The target is small nuclear ribonucleoprotein G: MSKAHPPELKKFMDKKLSMKLNGGRHVQGILRGFDPFMNLVIDECVEMATSGQQNNIGMVVIRGSSIIMLEALQRV

The starting antibody Fv, numbered sequentially along each chain, is: VH: QVQLQESGPGLVKPSQTLSLTCSFSGFSISSGVYVFGWIRQPSGKGLEWLAHINLVDDTAYNPSLKSRLTISKDTSKNQVSLKITSVTAADTAVYFCAREDLYGEERYSWGQGTLVTVSS VL: DIQMTQSTSSLSASVGDRVTITCRASQSIGDGLNWYQQKPGKAVKLLIYWADTLQSGVPSRFSGSGSGTDYTLTISSLQQEDFATYFCQQEYTTSFTFGQGTKLEIK

Predicted complex (target, then binder):
Amino acid sequence: MSKAHPPELKKFMDKKLSMKLNGGRHVQGILRGFDPFMNLVIDECVEMATSGQQNNIGMVVIRGSSIIMLEALQRV
Amino acid sequence: QVQLQESGPGLVKPSQTLSLTCSFSGFSISSGVYVFGWIRQPSGKGLEWLAHINLVDDTAYNPSLKSRLTISKDTSKNQVSLKITSVTAADTAVYFCAREDLYGEERYSWGQGTLVTVSS
Amino acid sequence: DIQMTQSTSSLSASVGDRVTITCRASQSIGDGLNWYQQKPGKAVKLLIYWADTLQSGVPSRFSGSGSGTDYTLTISSLQQEDFATYFCQQEYTTSFTFGQGTKLEIK
């Protein structure tokens, strides 16, 4: 994902995504938008703690540079 | 209800700095996930993108003009500004500001434009 | 730098005609292509974004298609209010570029 361009995210719009972030963090949420700088607007964002606890975060902007891996949890 | 209004000097002398301001009504620039941009159009010619800035102040500039351009936001005044240094007659154009809304139904909104003429 | 080319600078048509306007990119830009309408004295209006997605409030007679390097804007039955200049624009990179424009005139 670090080499992706913004239009390549169109297919993920309104899909629930699983994202691995820097620092071993793992979040899930629904892609609602993205900007030319690859920042993502994620709705209903939940952080998946290593303890198994799920922390509801709500709507967030995730910087594209923080994303190690991105995966759709549902088929396109 | 969303309105964008460009404001500029109208006339600028060569070698001076051109300063443009986009004022917004119907929304706050800090309350949504927006990208703001400046575009210009010389008389009878096509559109040329100049710069954009997002909610976290990431910026990008037209590479051919980058050394002369500065885009900035002022959230307290609900404004976005563009400066172009060392202007020449080639900078004569209508200047537009635009908003991209990454979450709402109106994806792009443009202002009406303001004419800037560079002449001695 | 991604160059966008609209090979036709002016196009004449009559009300009711089907009109196609083309745009070519100097490299692949995927779905990163927008179409705008410009009329004198009016704000520039977005018609199509992401190559084929119709902007809310735009009449359904407008449609976009294409991917890669070749894109088209189609007006299925031209109306009097559609006489304007049309621009394509890429947003594949942070350095946006526009086509030169295609002016649609009354035949």
């Amino acid at each position: 994902m670090s080499k992706a361009h913004p239009p390549e995210l169109k297919k993920f719009m309104d899909k629930k995504l699983s994202m691995k972030l820097n620092g071993g963090r793992h979040v899930q949420g629904i892609l609602r938008g993205f900007d030319p700088f690859m920042n993502l607007v994620i709705d209903e964002c939940v952080e998946m703690a290593t303890s198994g606890q799920q922390n509801n975060i709500g709507m967030v902007v995730i910087r594209g540079s923080s994303i190690i891996m991105l995966e759709a949890l549902q088929r396109v | 209800q969303v309105q964008l209004q460009e404001s500029g000097p109208g006339l600028v002398k060569p070698s001076q700095t051109l300063s443009l301001t986009c004022s917004f009504s119907g929304f706050s620039i800090s309350s949504g996930v927006y990208v703001f941009g400046w575009i210009r159009q010389p008389s009878g010619k096509g559109l040329e993108w100049l710069a954009h800035i997002n909610l976290v102040d990431d910026t990008a500039y037209n590479p051919s003009l980058k050394s002369r351009l500065t885009i900035s936001k002022d959230t307290s005044k609900n404004q976005v500004s563009l400066k172009i240094t060392s202007v020449t007659a080639a900078d004569t154009a209508v200047y537009f500001c635009a908003r991209e809304d990454l979450y709402g139904e109106e994806r792009y909104s443009w202002g009406q434009g303001t004419l800037v003429t560079v002449s001695s | 730098d991604i160059q966008m080319t609209q090979s036709t600078s002016s196009l004449s048509a009559s009300v009711g005609d089907r009109v196609t306007i083309t745009c070519r990119a100097s490299q692949s830009i995927g779905d990163g292509l927008n179409w705008y309408q410009q009329k004198p004295g009016k704000a520039v209006k977005l018609l199509i974004y992401w190559a084929d997605t119709l902007q809310s409030g735009v009449p359904s007679r407008f449609s976009g298609s294409g991917s890669g390097t070749d894109y088209t804007l189609t007006i299925s039955s031209l109306q009097q209010e559609d006489f304007a200049t049309y621009f394509c624009q890429q947003e594949y990179t942070t350095s946006f570029t526009f086509g030169q424009g295609t002016k649609l005139e009354i035949k």

Every structure and every effect on binding here is a computational prediction, not a measurement.

We begin with aspartate in place of heavy Asn54 and leucine in place of heavy Glu100. The asparagine hydrogen-bonds to target Asp35 and rests on Phe37, while the glutamate grazes Pro36. Predicted binding is far stronger, and this becomes the reference, the design we build on. Heavy Asp54 now hydrogen-bonds to target Asn39, despite sitting near the like-charged Asp35, and heavy Leu100 packs against that same Asp35. Removing an acid from position 100 may suit this acidic spot, but the swaps share the credit.

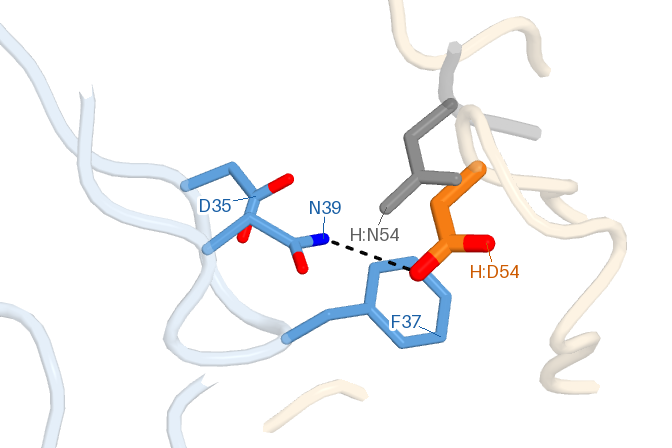
Aspartate in place of heavy Asn54, old side chain gray and new orange, with target Asp35, Phe37 and Asn39 in blue. Only one of the repeated predictions is pictured each time, with dashes for its possible hydrogen bonds; some don't hold up in repeat predictions, and the text doesn't count them.

The next step puts threonine in place of heavy Val35, histidine in place of light Tyr92 and lysine in place of light Thr94. On the target, the valine touches Asp35 and Phe37, the tyrosine His5 and Pro7, and the original threonine Pro36 and Phe37. The set is predicted to be harmless, and the reference stays. Heavy Thr35 gains a hydrogen bond to target Asp35 while both light positions lose their proline contacts, perhaps an even trade.

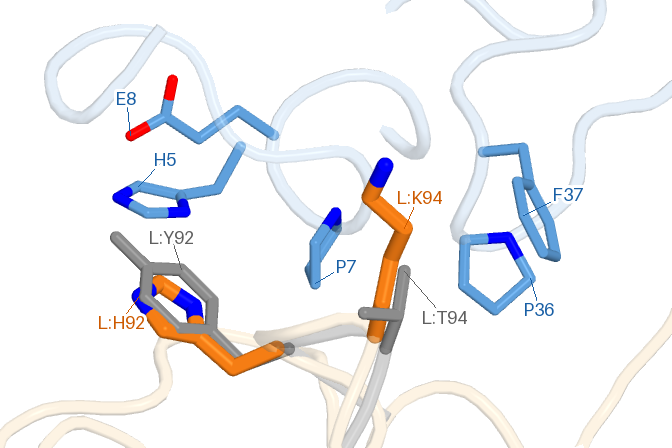
Histidine at light 92 and lysine at light 94, with target His5, Pro7, Pro36 and Phe37.

Now take glycine in place of heavy Asp57 and threonines in place of heavy Leu102 and Tyr103. The aspartate has no steady partner. The leucine covers target Phe34, Asp35, Asn39 and Val41, and the tyrosine Arg32, Val41 and Met59. This is predicted to be helpful and becomes the reference. Heavy Thr102 settles on target Gly33 and Phe34, heavy Thr103 keeps only Val41, and heavy Asp54 no longer sits close to target Asp35. A smaller residue at 102 may fit this strand better, though the glycine could also contribute.

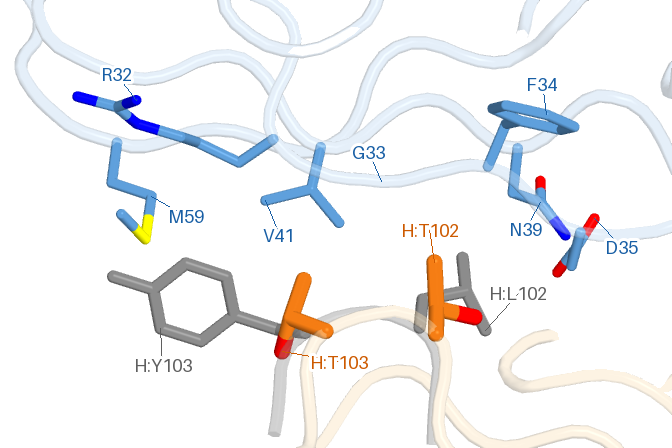
Threonines at heavy 102 and 103, with target Arg32, Gly33, Phe34 and Val41.

Next comes isoleucine in place of heavy Val33, which touches target Val41, with histidine in place of heavy Thr102, which lies on target Gly33 and Phe34. The pair is predicted to be severely damaging. Yet both residues reach further, the isoleucine to target Val61 and the histidine to Asp35 and Val41. The added bulk may crowd the strands.

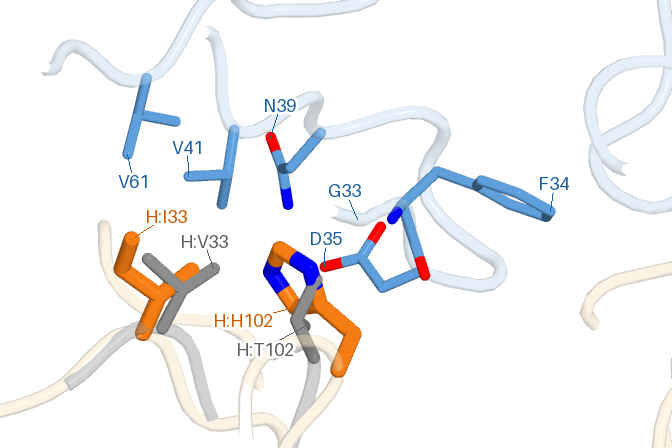
Isoleucine at heavy 33 and histidine at heavy 102, with target Phe34, Asp35, Val41 and Val61.

Consider phenylalanine in place of heavy Thr59, leucine in place of light Trp50 and lysine in place of light Tyr92. The threonine only brushes target Phe37. The tryptophan lies against target Lys10, Met13 and Phe34, and the tyrosine hydrogen-bonds to His5 and touches Pro7. Predicted binding is weaker. The leucine loses target Met13 and the lysine loses His5, suggesting that the aromatic rings cover surface their replacements cannot.

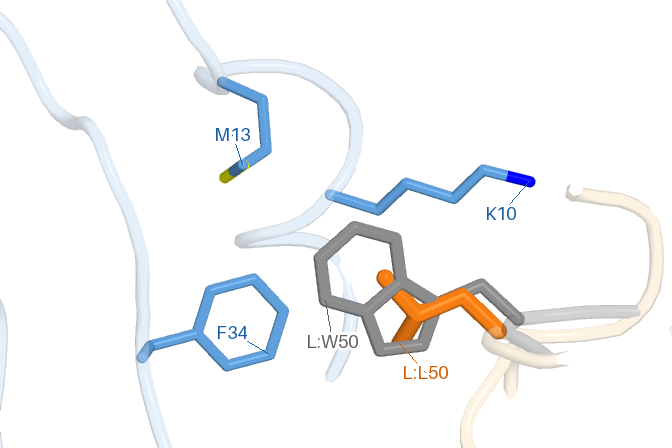
Leucine in place of light Trp50, with target Lys10, Met13 and Phe34.

Within the heavy chain, we try threonine in place of Val35, tyrosine in place of Thr102 and leucine in place of Thr103. The valine touches target Asp35 and Phe37, and the threonines span Gly33, Phe34 and Val41. This step is predicted to be harmful. The tyrosine hydrogen-bonds to target Asp35 and the leucine reaches Arg32, but heavy Thr35 makes only glancing contact. Bulk at 102 or looser packing at 35 may outweigh the gains.

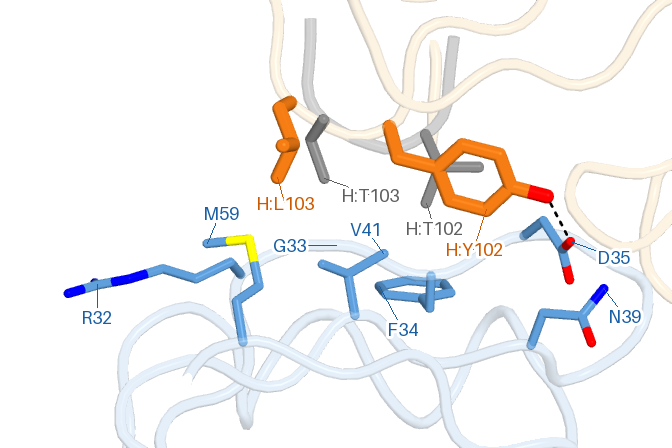
Tyrosine at heavy 102 and leucine at heavy 103, with target Arg32, Phe34, Asp35 and Val41.

On the light chain, take valine in place of Asp31 and glutamine in place of Asp52. Both acids meet target Lys10, the second through a salt bridge. The swaps are predicted to be damaging. The valine adds target Pro7, but the glutamine finds no lasting partner, and light Trp50 loses its backbone hydrogen bond with Lys10. That lysine probably needs a negative charge nearby.

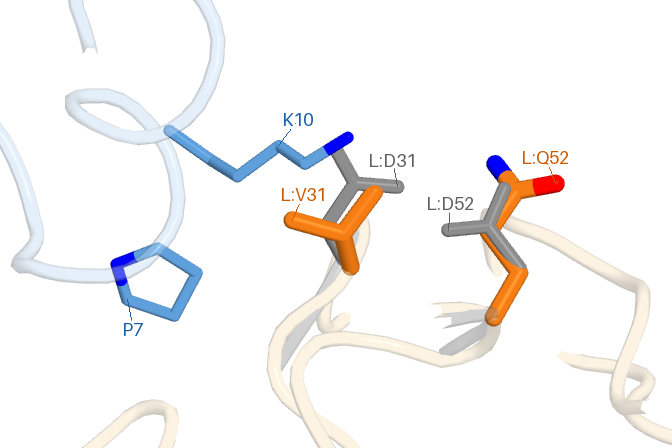
Valine at light 31 and glutamine at light 52, with target Pro7 and Lys10.

Back on the heavy chain, we have asparagine in place of Asp58, valine in place of Thr59 and isoleucine in place of Arg107. The aspartate forms a salt bridge with target Arg63 and touches Phe37, which the threonine skims. The arginine hydrogen-bonds to the backbone of target Phe34. Predicted binding is far weaker. The asparagine scarcely reaches Arg63, and the other two make no steady contact. Losing both polar anchors is the likely cause.

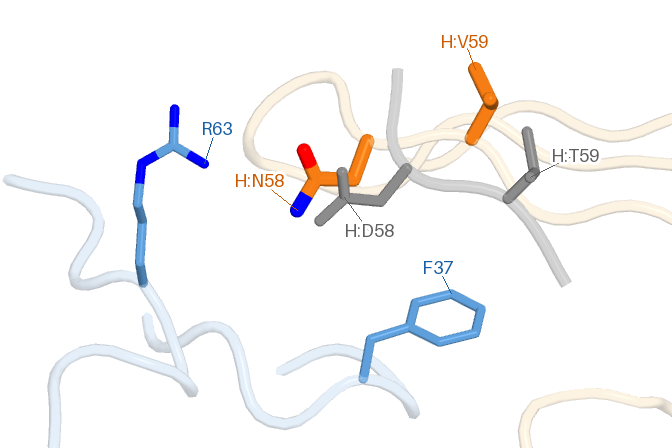
Asparagine at heavy 58 and valine at heavy 59, with target Phe37 and Arg63.

Another step puts leucine in place of heavy Thr102, tyrosine in place of heavy Thr103 and serine in place of light Thr53. The heavy threonines touch target Gly33, Phe34 and Val41, and the light one grazes Lys10. This is predicted to be harmful. The leucine and tyrosine recover their earlier, broader contacts, while the serine remains peripheral. Since heavy Gly57 is still present, the earlier gain probably owed something to the threonine pair.

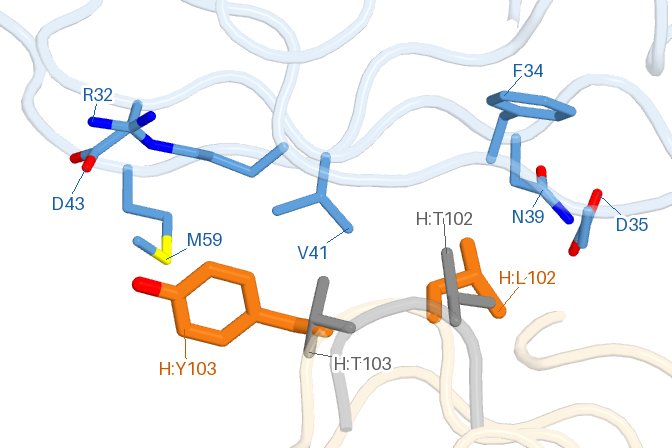
Leucine at heavy 102 and tyrosine at heavy 103, with target Arg32, Phe34, Val41 and Met59.

Now comes threonine in place of heavy Asp54, with leucine in place of heavy Ala60. Both old residues touch target Phe37, and in this reference the aspartate also hydrogen-bonds to Asn39 and pairs with Arg63. Predicted binding is weaker. Both replacements keep Phe37, but those polar links vanish, as does the hydrogen bond from heavy Arg107. A new backbone hydrogen bond between heavy Leu55 and target Asp35 apparently cannot compensate.

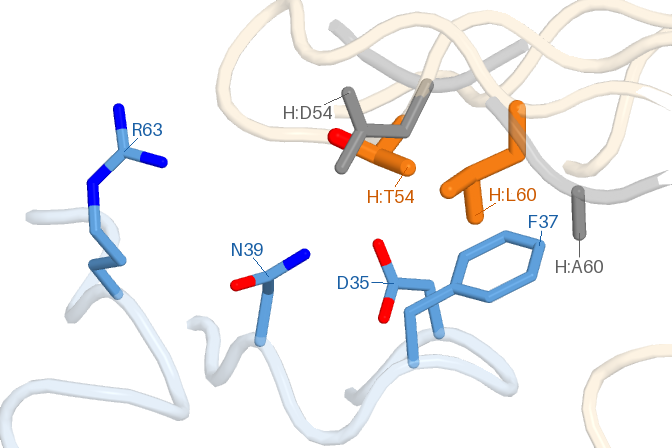
Threonine at heavy 54 and leucine at heavy 60, with target Asp35, Phe37, Asn39 and Arg63.

Take arginine in place of heavy Leu100, which now rests on target Pro36, and lysine in place of light Glu91, which brushes target Pro7. The pair is predicted to be very damaging. The complex cannot be modelled with confidence, so there are no contacts to explain why. Added positive charge may be hard to accommodate here.

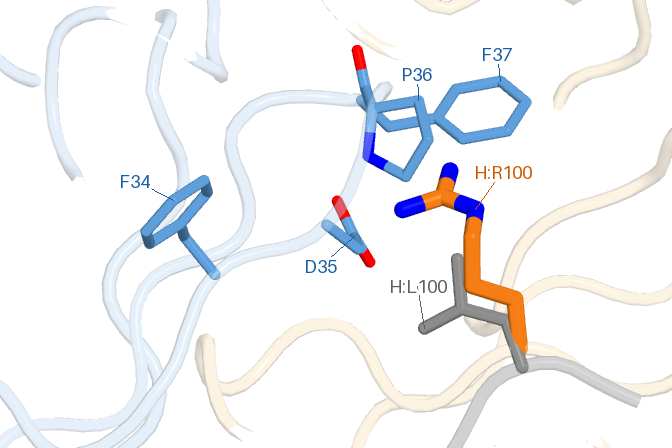
Arginine in place of heavy Leu100, overlaid on the reference pose, with target Phe34, Asp35, Pro36 and Phe37.

We move to valine in place of heavy Tyr108 and tyrosines in place of light Asp31 and Thr93. The heavy tyrosine has no steady contact, the aspartate touches target Lys10, and the threonine skims His5. These swaps are predicted to be tolerated, leaving the reference unchanged. The new rings lie against Lys10 and His5. With light Asp52 retained, the acid at light 31 seems dispensable.

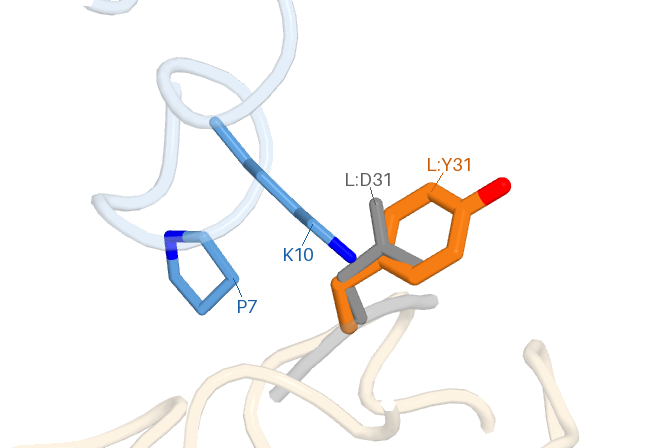
Tyrosine in place of light Asp31, with target Pro7 and Lys10.

In the heavy chain again, we put proline in place of Val33, phenylalanine in place of Val56 and serine in place of Ala60. The old residues touch target Val41, Arg63 and Phe37, respectively. Predicted binding is about the same, so the reference stands. Those contacts persist, and the phenylalanine spreads onto target Asn39 and Val61. The contacts do not explain why this brings no gain.

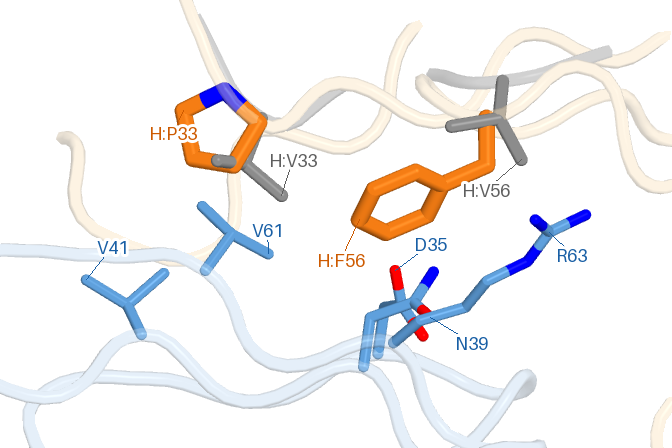
Proline at heavy 33 and phenylalanine at heavy 56, with target Asn39, Val41, Val61 and Arg63.

The next step combines phenylalanine in place of heavy Val56, asparagine in place of heavy Ala60 and tyrosine in place of heavy Thr103. The old residues meet target Arg63, Phe37 and Val41, respectively. This is predicted to be advantageous and becomes the reference. The phenylalanine again adds target Asn39 and Val61, the asparagine keeps Phe37, and the tyrosine adds Arg32 and Met59. No swap is isolated, but tyrosine at 103 may pay off when position 102 stays small.

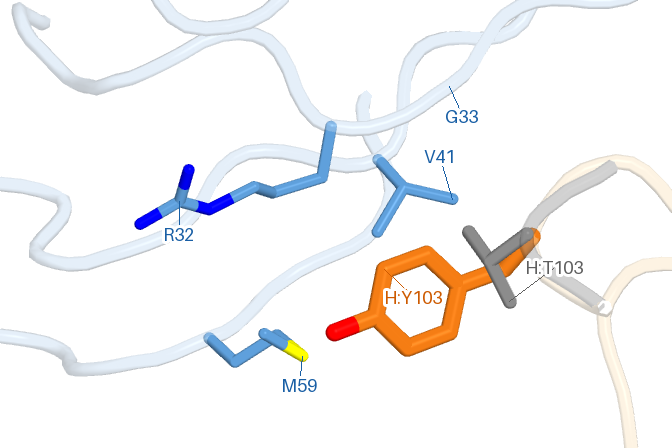
Tyrosine in place of heavy Thr103, with target Arg32, Gly33, Val41 and Met59.

From there, we try lysine in place of heavy Thr102, methionine in place of heavy Arg107 and tyrosine in place of light Asp31. The threonine lies along target Gly33 to Asp35, the arginine hydrogen-bonds to the Phe34 backbone, and the aspartate touches Lys10. The set is predicted to be harmful. The lysine loses target Gly33, the methionine cannot supply the hydrogen bond, and the tyrosine keeps Lys10. Since that tyrosine appeared in a tolerated set, the heavy swaps are the likelier cause.

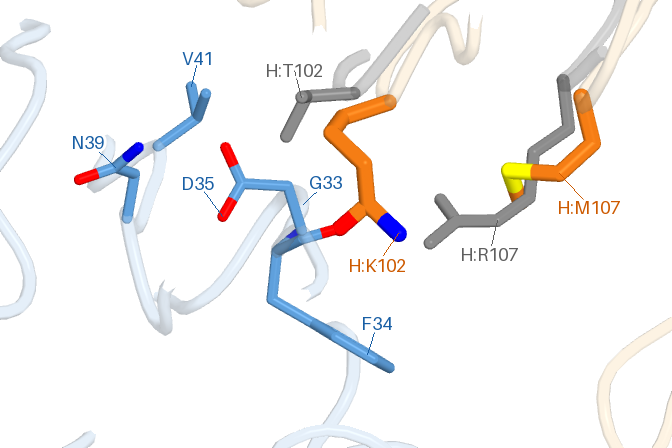
Lysine at heavy 102 and methionine at heavy 107, with target Gly33, Phe34 and Asp35.

The best design carries heavy Asp54, Phe56, Gly57, Asn60, Leu100 and Thr102 with the original light chain, and its predicted binding is far stronger than at the start. Its sequence is: VH: QVQLQESGPGLVKPSQTLSLTCSFSGFSISSGVYVFGWIRQPSGKGLEWLAHIDLFGDTNYNPSLKSRLTISKDTSKNQVSLKITSVTAADTAVYFCARLDTYGEERYSWGQGTLVTVSS VL: DIQMTQSTSSLSASVGDRVTITCRASQSIGDGLNWYQQKPGKAVKLLIYWADTLQSGVPSRFSGSGSGTDYTLTISSLQQEDFATYFCQQEYTTSFTFGQGTKLEIK

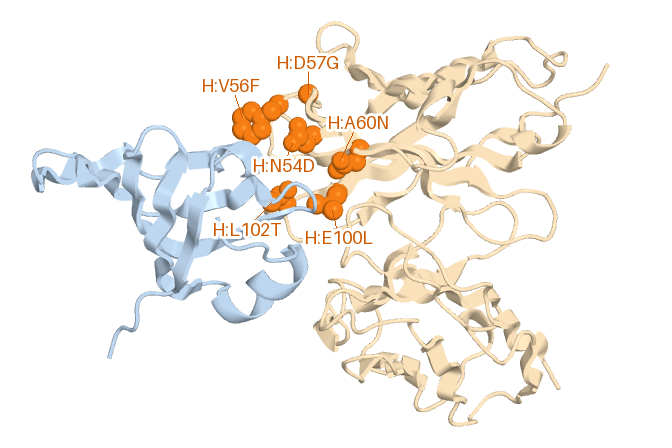
The final complex, target pale blue and binder pale orange, with side chains that differ from the start as orange spheres.

For this target, the predictions favor close packing around its Pro36 and Phe37 loop, flanked by polar anchors. They favor acids at heavy 58 and light 52 for target Arg63 and Lys10, aspartate at heavy 54 for target Asn39, and arginine at heavy 107 for the target's Phe34 backbone. Aromatic rings suit light 50 and 92, against the target's N-terminal region, and fit at heavy 56 and 103, over its strands. Leucine suits heavy 100, and a small residue such as threonine suits heavy 102.

Because the swaps came in groups, these preferences are inferences. The predictions argue against enlarging heavy 102, stripping the polar anchors or the light-chain rings, and placing positive charges at heavy 100 and light 91 together. Broader contact alone does not ensure stronger predicted binding.